# Designing a minibinder against a durum wheat MYB-related protein

The target is a MYB-related protein from Triticum turgidum subsp. durum.

Target sequence: MIPLAPPCHTMFLEGLEKYGRGDWRNISRWSVKTRTPTQVASHAQKYFIRQANAATRGDSKRKSIHDITNP

Starting binder sequence: SDDDDIDDIEKLIEKAEAAAERGDRDEIAEIAEKLRAKIKKLAKNAAKTGSKKAQITIEIGPPILSILLDELKS

Folding the sequences together gives this model.
């Protein structure tokens, strides 16, 4: 398996925003272009699970400059 | 467990990617069958548990299965 290089990952993210997750055919065809829909889907699975793991580990860890008044 | 099923699905997707690159239709068919079963099991469990990772997996998995089945048609 060949992982997506950083430029392809950027195009993958743009395709996700445009077509929605699950539309691997259109993301592959119009955004990533150098990878098959199956390769795009493989990358997507890894990406979303890594995001979910990060969110689970750091849930409610939202800090913003607007929290400076938080008691 | 949902975590075990999610891990299995990730591995199946990686194997499907490799099989599709080789054009190995027998392997694609085998993986598609296993993937369908795992997604179905996860979807039933996710409805009970509310796991966010499971919801993501069952959202993206069926379109992958559809792609694999289309590869077998060609």
């Amino acid at each position: 398996m060949i992982p997506l290089a950083p430029p392809c990952h950027t195009m993958f993210l743009e395709g996700l925003e445009k077509y929605g997750r699950g539309d691997w055919r259109n993301i592959s065809r119009w955004s990533v272009k150098t990878r098959t829909p199956t390769q795009v889907a493989s990358h997507a699975q890894k990406y979303f699970i890594r995001q979910a793991n990060a969110a689970t580990r750091g849930d409610s860890k939202r800090k913003s400059i607007h929290d400076i008044t938080n008691p | 467990s949902d975590d075990d099923d999610i891990d299995d699905i990730e591995k199946l997707i990686e194997k499907a990617e490799a099989a599709a690159e080789r054009g190995d239709r027998d392997e694609i068919a085998e993986i598609a069958e296993k993937l369908r079963a795992k997604i179905k099991k996860l979807a039933k469990n996710a409805a009970k548990t509310g796991s966010k990772k499971a919801q993501i997996t069952i959202e993206i998995g069926p379109p992958i299965l559809s792609i694999l089945l289309d590869e077998l048609k060609s």

Every structure here, and every rise, fall or tie in binding, is estimated by computation rather than measured.

## 1. A16S

Would A16S be preferred over the starting design for engaging the target? No; neither is predicted to bind better. In binder helix 1, alanine only grazes target T38, and serine does the same. Its added hydroxyl finds no hydrogen-bond partner on the target, and we keep the starting design.

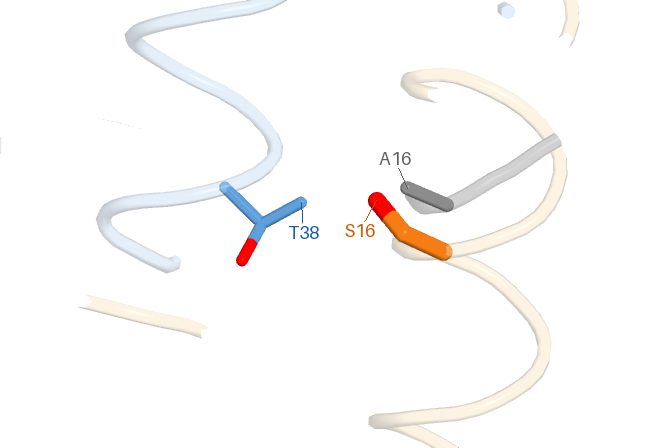
A16S beside target T38, with the old side chain gray, the new one orange and the target blue. These views use one predicted model apiece and draw its polar contacts as dashes; the text follows the consensus of the predictions, so the two can differ.

## 2. I13T and E14D

Should we prioritize I13T with E14D when choosing binders to make? There is no particular reason to; predicted binding is unchanged. In helix 1, the smaller T13 keeps isoleucine's contact with target S42 but loses target Q45. Binder D14 gives up glutamate's packing against target K46, retains the salt bridge and adds a hydrogen bond to target S42. These trades may cancel.

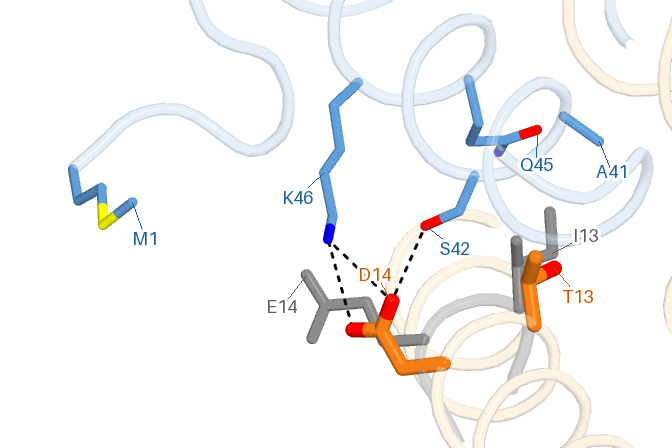
I13T and E14D near target S42, Q45 and K46.

## 3. E10D and I67L

Is binding lost with E10D and I67L? No, it is predicted to be preserved. In helix 1, E10 rests against target Q45, whereas the shorter aspartate only skims target Q45 and K46. In helix 3, leucine keeps isoleucine's contacts with target W24 and P37 and adds target R25. Neither replacement is carried forward.

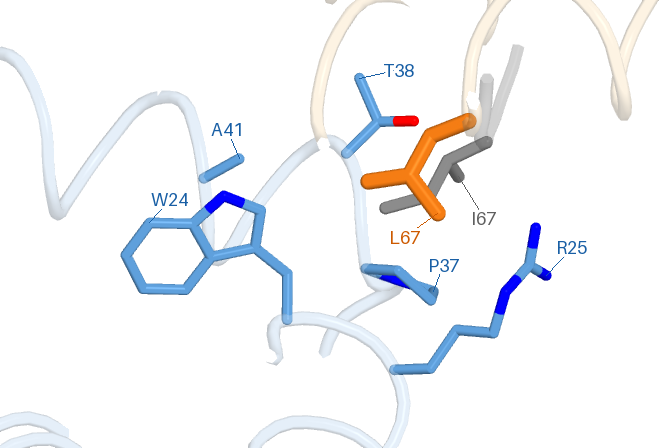
I67L among target W24, R25, P37, T38 and A41.

## 4. E17A and I67L

Would a candidate with E17A and I67L engage the target better than the starting design? No, the predictions are about level. In helix 1, E17 touches target M1 and Q39 and hydrogen-bonds to target S42. Alanine gives up that bond and sits against target T38 and Q39, while leucine again adds target R25. The glutamate seems dispensable in this pairing.

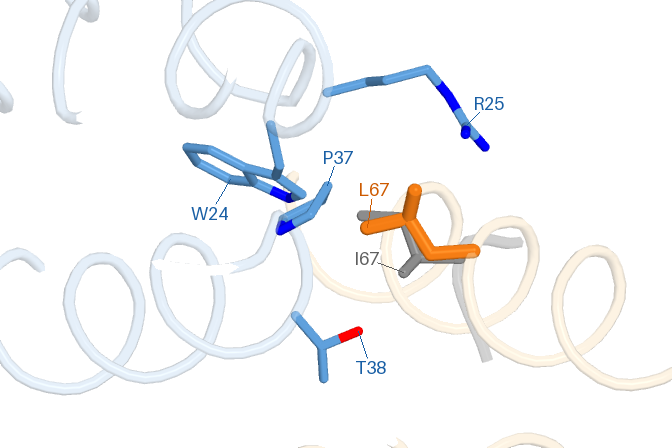
I67L beside target W24, R25, P37 and T38.

## 5. I67L

Does I67L alone deserve priority? Not especially; computed binding holds steady. Both isomers lie against target W24 and P37, and leucine's extra contact with target R25 brings no evident benefit. The tryptophan and proline rings appear to accept either hydrophobic shape.

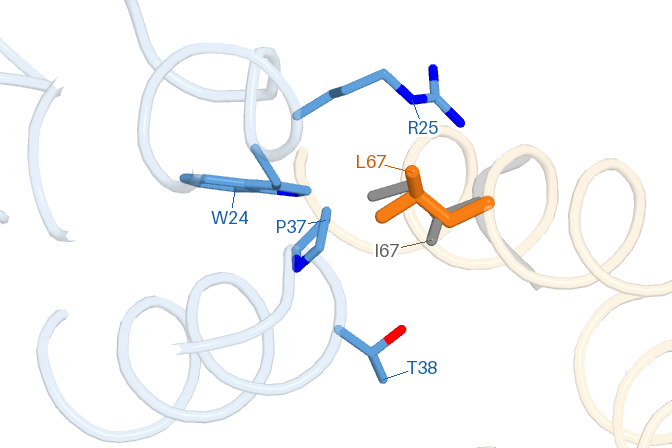
I67L with target W24, R25, P37 and T38.

## 6. A16Q and A20V

Do we lose binding with A16Q and A20V? No, it is expected to stay about the same. Both helix 1 alanines only brush target T38. The larger replacements fit against it, and glutamine also hydrogen-bonds to its backbone. Why these added contacts do not help is unclear, and the starting design stays.

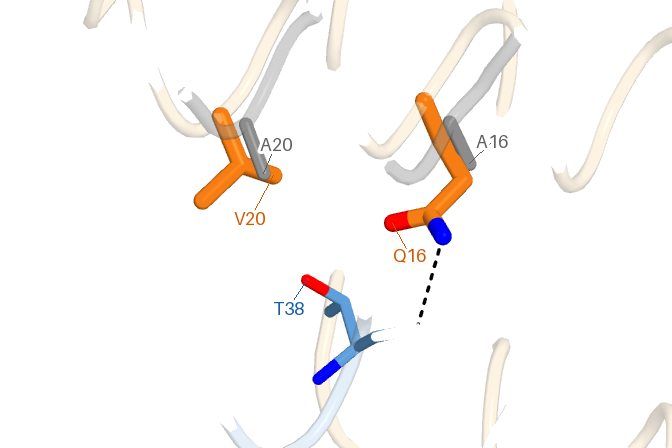
A16Q and A20V around target T38.

## 7. I13L and L68H

Would we prefer I13L with L68H over the starting design? No, the starting design is predicted to bind better. There, I13 in helix 1 leans on target S42 and Q45, and L68 in helix 3 grazes target T38. The candidate cannot be placed reliably, so its contacts are unknown. Either the altered branching or the more polar histidine could be responsible.

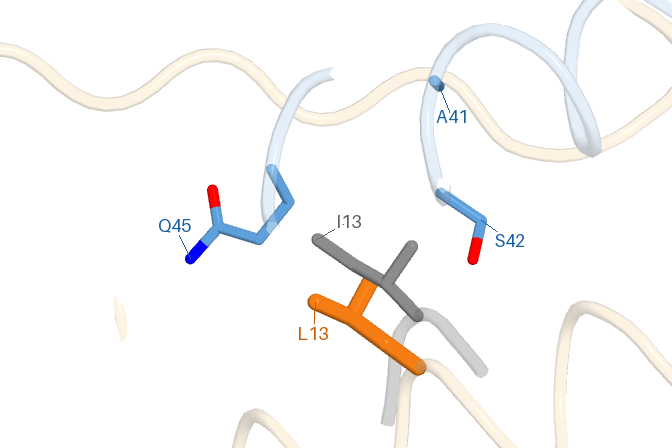
I13L laid onto the earlier design's pose, near target A41, S42 and Q45.

## 8. P63H and I64V

Should P63H with I64V move up our list? There is little reason; modelled binding is unchanged. In helix 3, histidine keeps proline's contact with target G22, hydrogen-bonds to that backbone and reaches target W24. Valine, a carbon smaller than isoleucine, hardly reaches target A41, where I64 sits closely. Elsewhere, binder I60 gains target A44, and binder E21 loses its hydrogen bond to target Q39. Gains may offset losses.

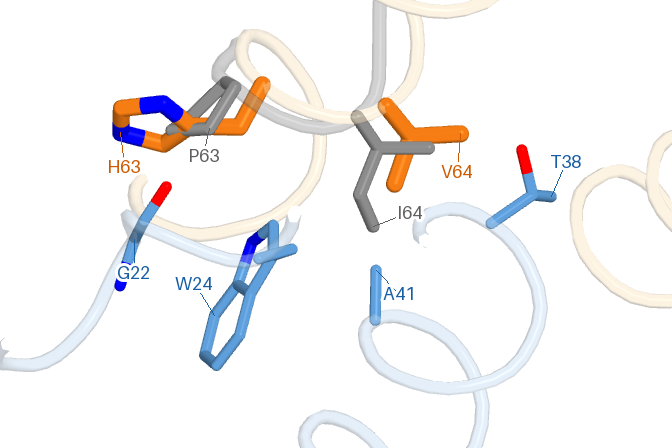
P63H and I64V near target G22, W24, T38 and A41.

## 9. E10T and E14D

Is binding lost with E10T and E14D? No, predicted binding rises, and this becomes the best design so far. Where binder E10 simply rests against target Q45, threonine hydrogen-bonds to it and fits against both it and target K46. Binder D14 loses glutamate's salt bridge to target K46 and makes only glancing contacts. Threonine's mix of hydroxyl and methyl plausibly suits this spot, though the pair does not isolate it.

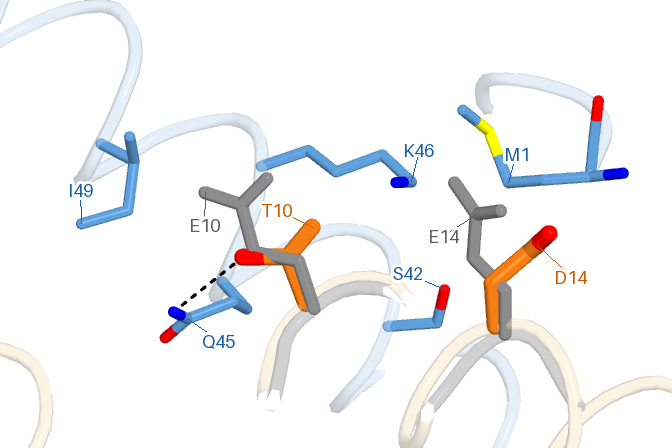
E10T and E14D near target M1, S42, Q45 and K46.

## 10. I13S and D14S

Would I13S with D14S be favored over the best design so far? No, this candidate is predicted to bind worse. It removes isoleucine's bulk against target S42 and Q45, along with the negative charge near target K46. Either loss could matter, but no dependable model of the complex shows what the serines do.

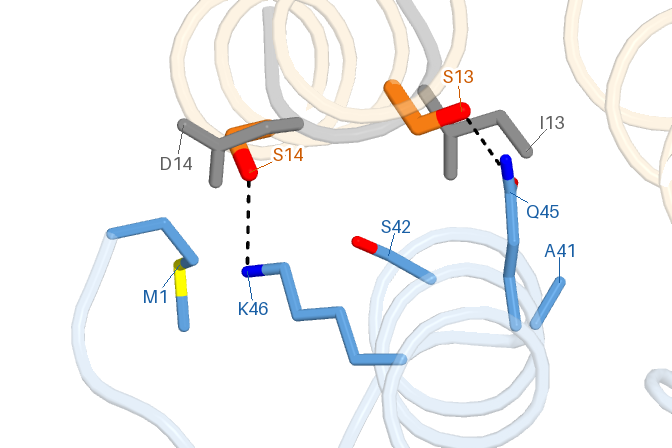
I13S and D14S near target M1, S42, Q45 and K46.

## 11. D14E and P63N

Is D14E with P63N worth making first? Not particularly; expected binding is about the same. The longer glutamate turns a glancing contact with target K46 back into a salt bridge. Asparagine keeps proline's contact with target G22 and hydrogen-bonds to its backbone. Such polar bonds compete with water, which may limit their value. We keep binder D14 and P63.

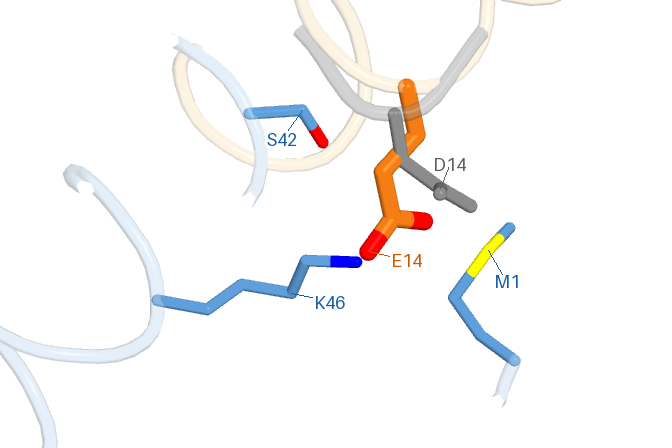
D14E beside target M1, S42 and K46.

## 12. E17A

Does E17A cost us binding? No, the prediction improves, and we carry it forward. Glutamate touches target Q39 and S42 and hydrogen-bonds to the serine. Alanine settles against target T38 and Q39, while binder D14 takes over the bond to target S42. That handover may explain the difference from candidate 4, where E17A gives no gain in a binder carrying E10, E14 and L67.

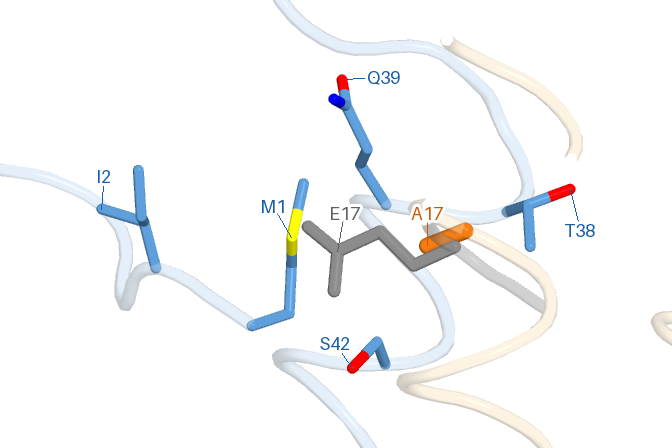
E17A near target M1, T38, Q39 and S42.

## 13. T10V and I67L

Would T10V with I67L be preferred for engaging the target? No, the best design so far has stronger predicted binding. Valine resembles threonine in shape and still touches target Q45 and K46, but it has no hydroxyl to bond to the glutamine. Leucine this time loses contact with target R25. Since I67L alone is neutral in the starting design, the missing hydrogen bond is the likelier cause, though not a proven one.

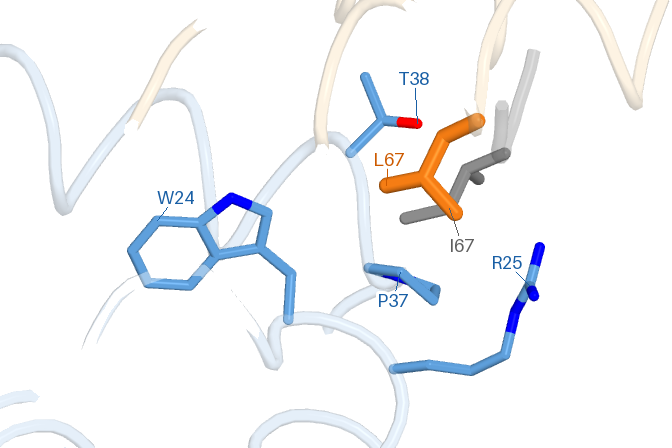
I67L next to target W24, R25, P37 and T38.

## 14. P63Q and S66D

Should we prioritize P63Q with S66D? Yes; computed binding rises, and both helix 3 replacements stay. Glutamine trades proline's contact with target G22 for packing and a hydrogen bond with target W24. Aspartate, like serine, only skims target R25, though its charge is complementary.

Removing proline may also ease the helix, but candidates 8 and 11 remove it without a gain. Contacts shift elsewhere too: binder I56 gains target I49 and binder I60 gains target A41 and A44, while helix 1 loses packing against target Q45 and I49. We cannot credit either replacement alone.

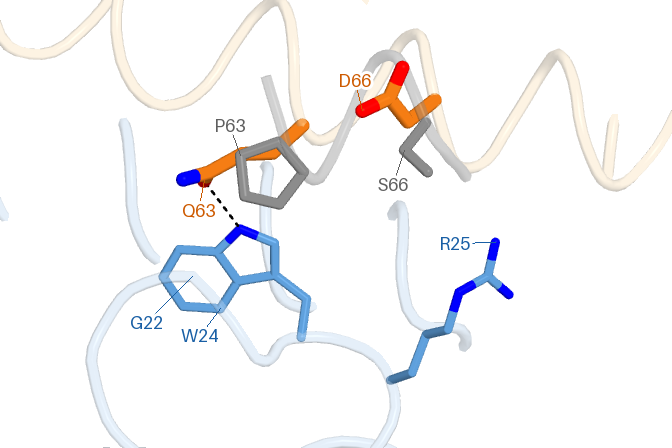
P63Q and S66D near target G22, W24 and R25.

## 15. A17V and K73N

Is binding lost with A17V and K73N? No, a gain is predicted, and both join the best design so far. Binder A17 by now touches only target T38, and the bulkier valine also reaches target Q39. Binder I67 and L68 close in on target T38, while binder D14 loses its bond to target S42. Position 73 in helix 3 has no lasting target contact before or after, so valine is the more plausible contributor, although it is not tested alone.

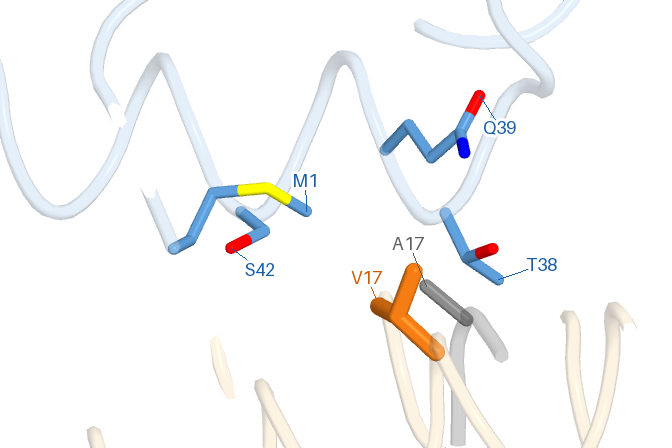
A17V near target M1, T38, Q39 and S42.

## 16. I60T

Would I60T be chosen over the best design so far? No, it is predicted to bind far worse. From helix 3, isoleucine fills a largely hydrophobic patch formed by target W24, A41, A44, Q45 and F48. Threonine retains only target Q45 and F48, and is probably too small and polar for the site. Binder D14 and E59 also lose their packing against target M1 and R21, respectively.

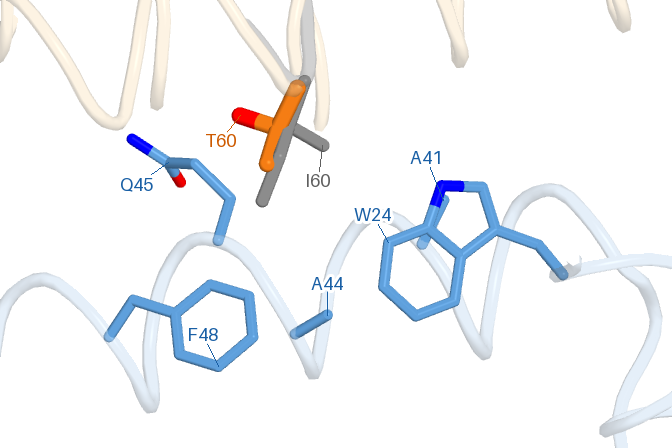
I60T among target W24, A41, A44, Q45 and F48.

## 17. A20V and I67L

Should A20V with I67L take priority? There is no clear reason; predicted binding is unchanged. Valine brushes target T38, where alanine makes no steady contact. Leucine keeps target W24, R25 and P37, but both it and binder L68 lose their packing against target T38. As before, these replacements seem merely tolerated, and we keep neither.

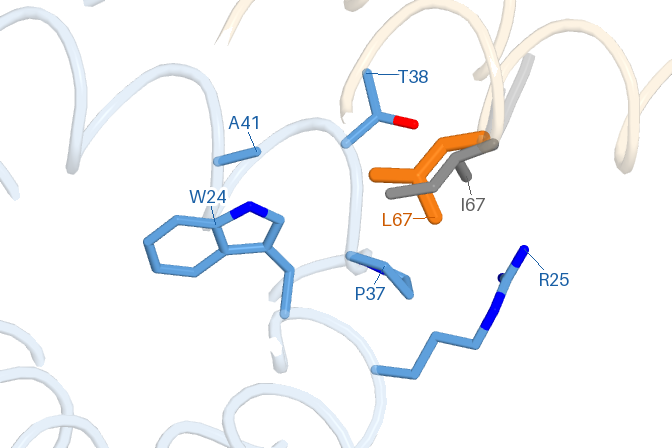
I67L near target W24, R25, P37, T38 and A41.

## 18. V17A and I60T

Is binding lost with V17A and I60T? Yes, modelled binding falls steeply. Alanine keeps valine's contacts with target T38 and Q39, but threonine holds only target Q45 out of isoleucine's patch. Binder D14 regains its bond to target S42, while binder E59 loses packing against target R21, and binder I67 and L68 against target T38. Judging by candidate 16, I60T is probably enough to explain the fall.

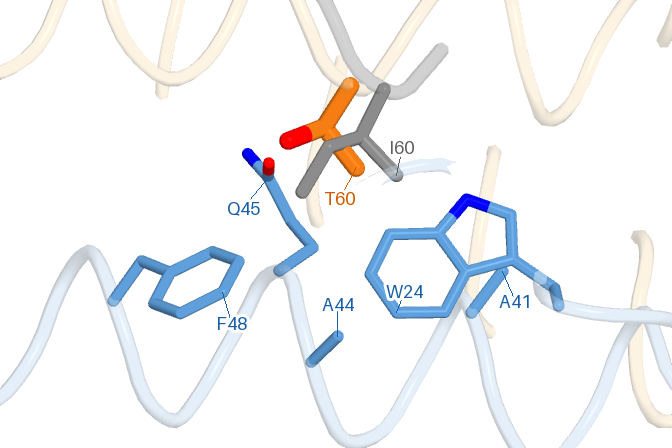
I60T beside target W24, A41, A44, Q45 and F48.

## 19. D14L and L68T

Would D14L with L68T be preferred for engaging the target? No, the best design so far is predicted to bind far better. Its D14 now hydrogen-bonds to the backbone of target M1 and forms a salt bridge with target K46. Leucine still touches the methionine but can form neither bond. At binder position 68, threonine swaps packing against target T38 for a hydrogen bond.

Binder I60 and I67 lose target A44 and T38, respectively, while binder K53 and I64 gain packing against target N53 and S42. The lost charge is a plausible cause, but either replacement may contribute.

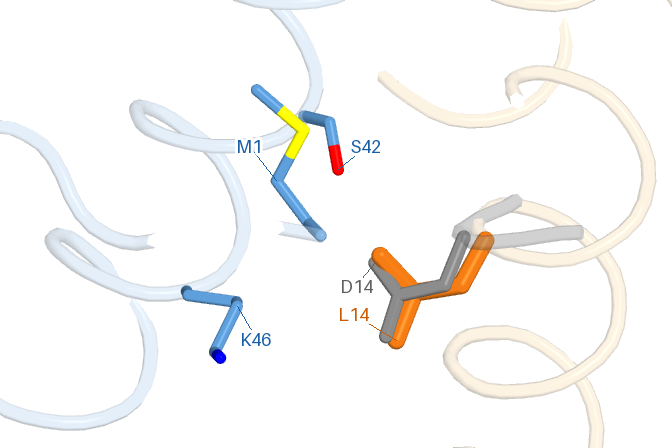
D14L beside target M1, S42 and K46.

## What this target wants from a binder

The best design overall is candidate 15, which carries E10T, E14D, E17V, P63Q, S66D and K73N. It is predicted to bind far better than the starting design, with a confidently modelled interface.

Final binder sequence: SDDDDIDDITKLIDKAVAAAERGDRDEIAEIAEKLRAKIKKLAKNAAKTGSKKAQITIEIGPQILDILLDELNS

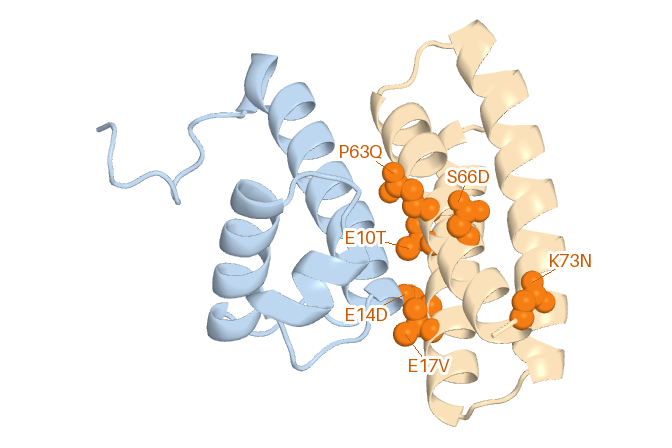
The final complex, with the target pale blue, the binder pale orange and side chains that differ from the start as orange spheres.

In binder helix 3, the predictions favor a substantial hydrophobic side chain at position 60, where isoleucine spans target W24 and F48 and the nearby alanines. Binder I56, I64, I67 and L68 extend that surface, and position 67 appears to tolerate leucine. Binder Q63, favored together with D66, hydrogen-bonds to target W24. Binder E59 and D70 pair with target R21 and R25, though neither is varied.

In helix 1, the predictions favor designs with threonine at 10 to hydrogen-bond with target Q45, an acid at 14 near target K46, and a compact nonpolar residue at 17 against target T38 and Q39.

They argue most clearly against the smaller, polar threonine at binder position 60. Paired replacements also advise caution about removing the hydroxyl at 10 or the charge at 14, putting leucine or serine at 13, or making 68 polar. Extra contacts from binder positions 16 and 20 bring no predicted gain.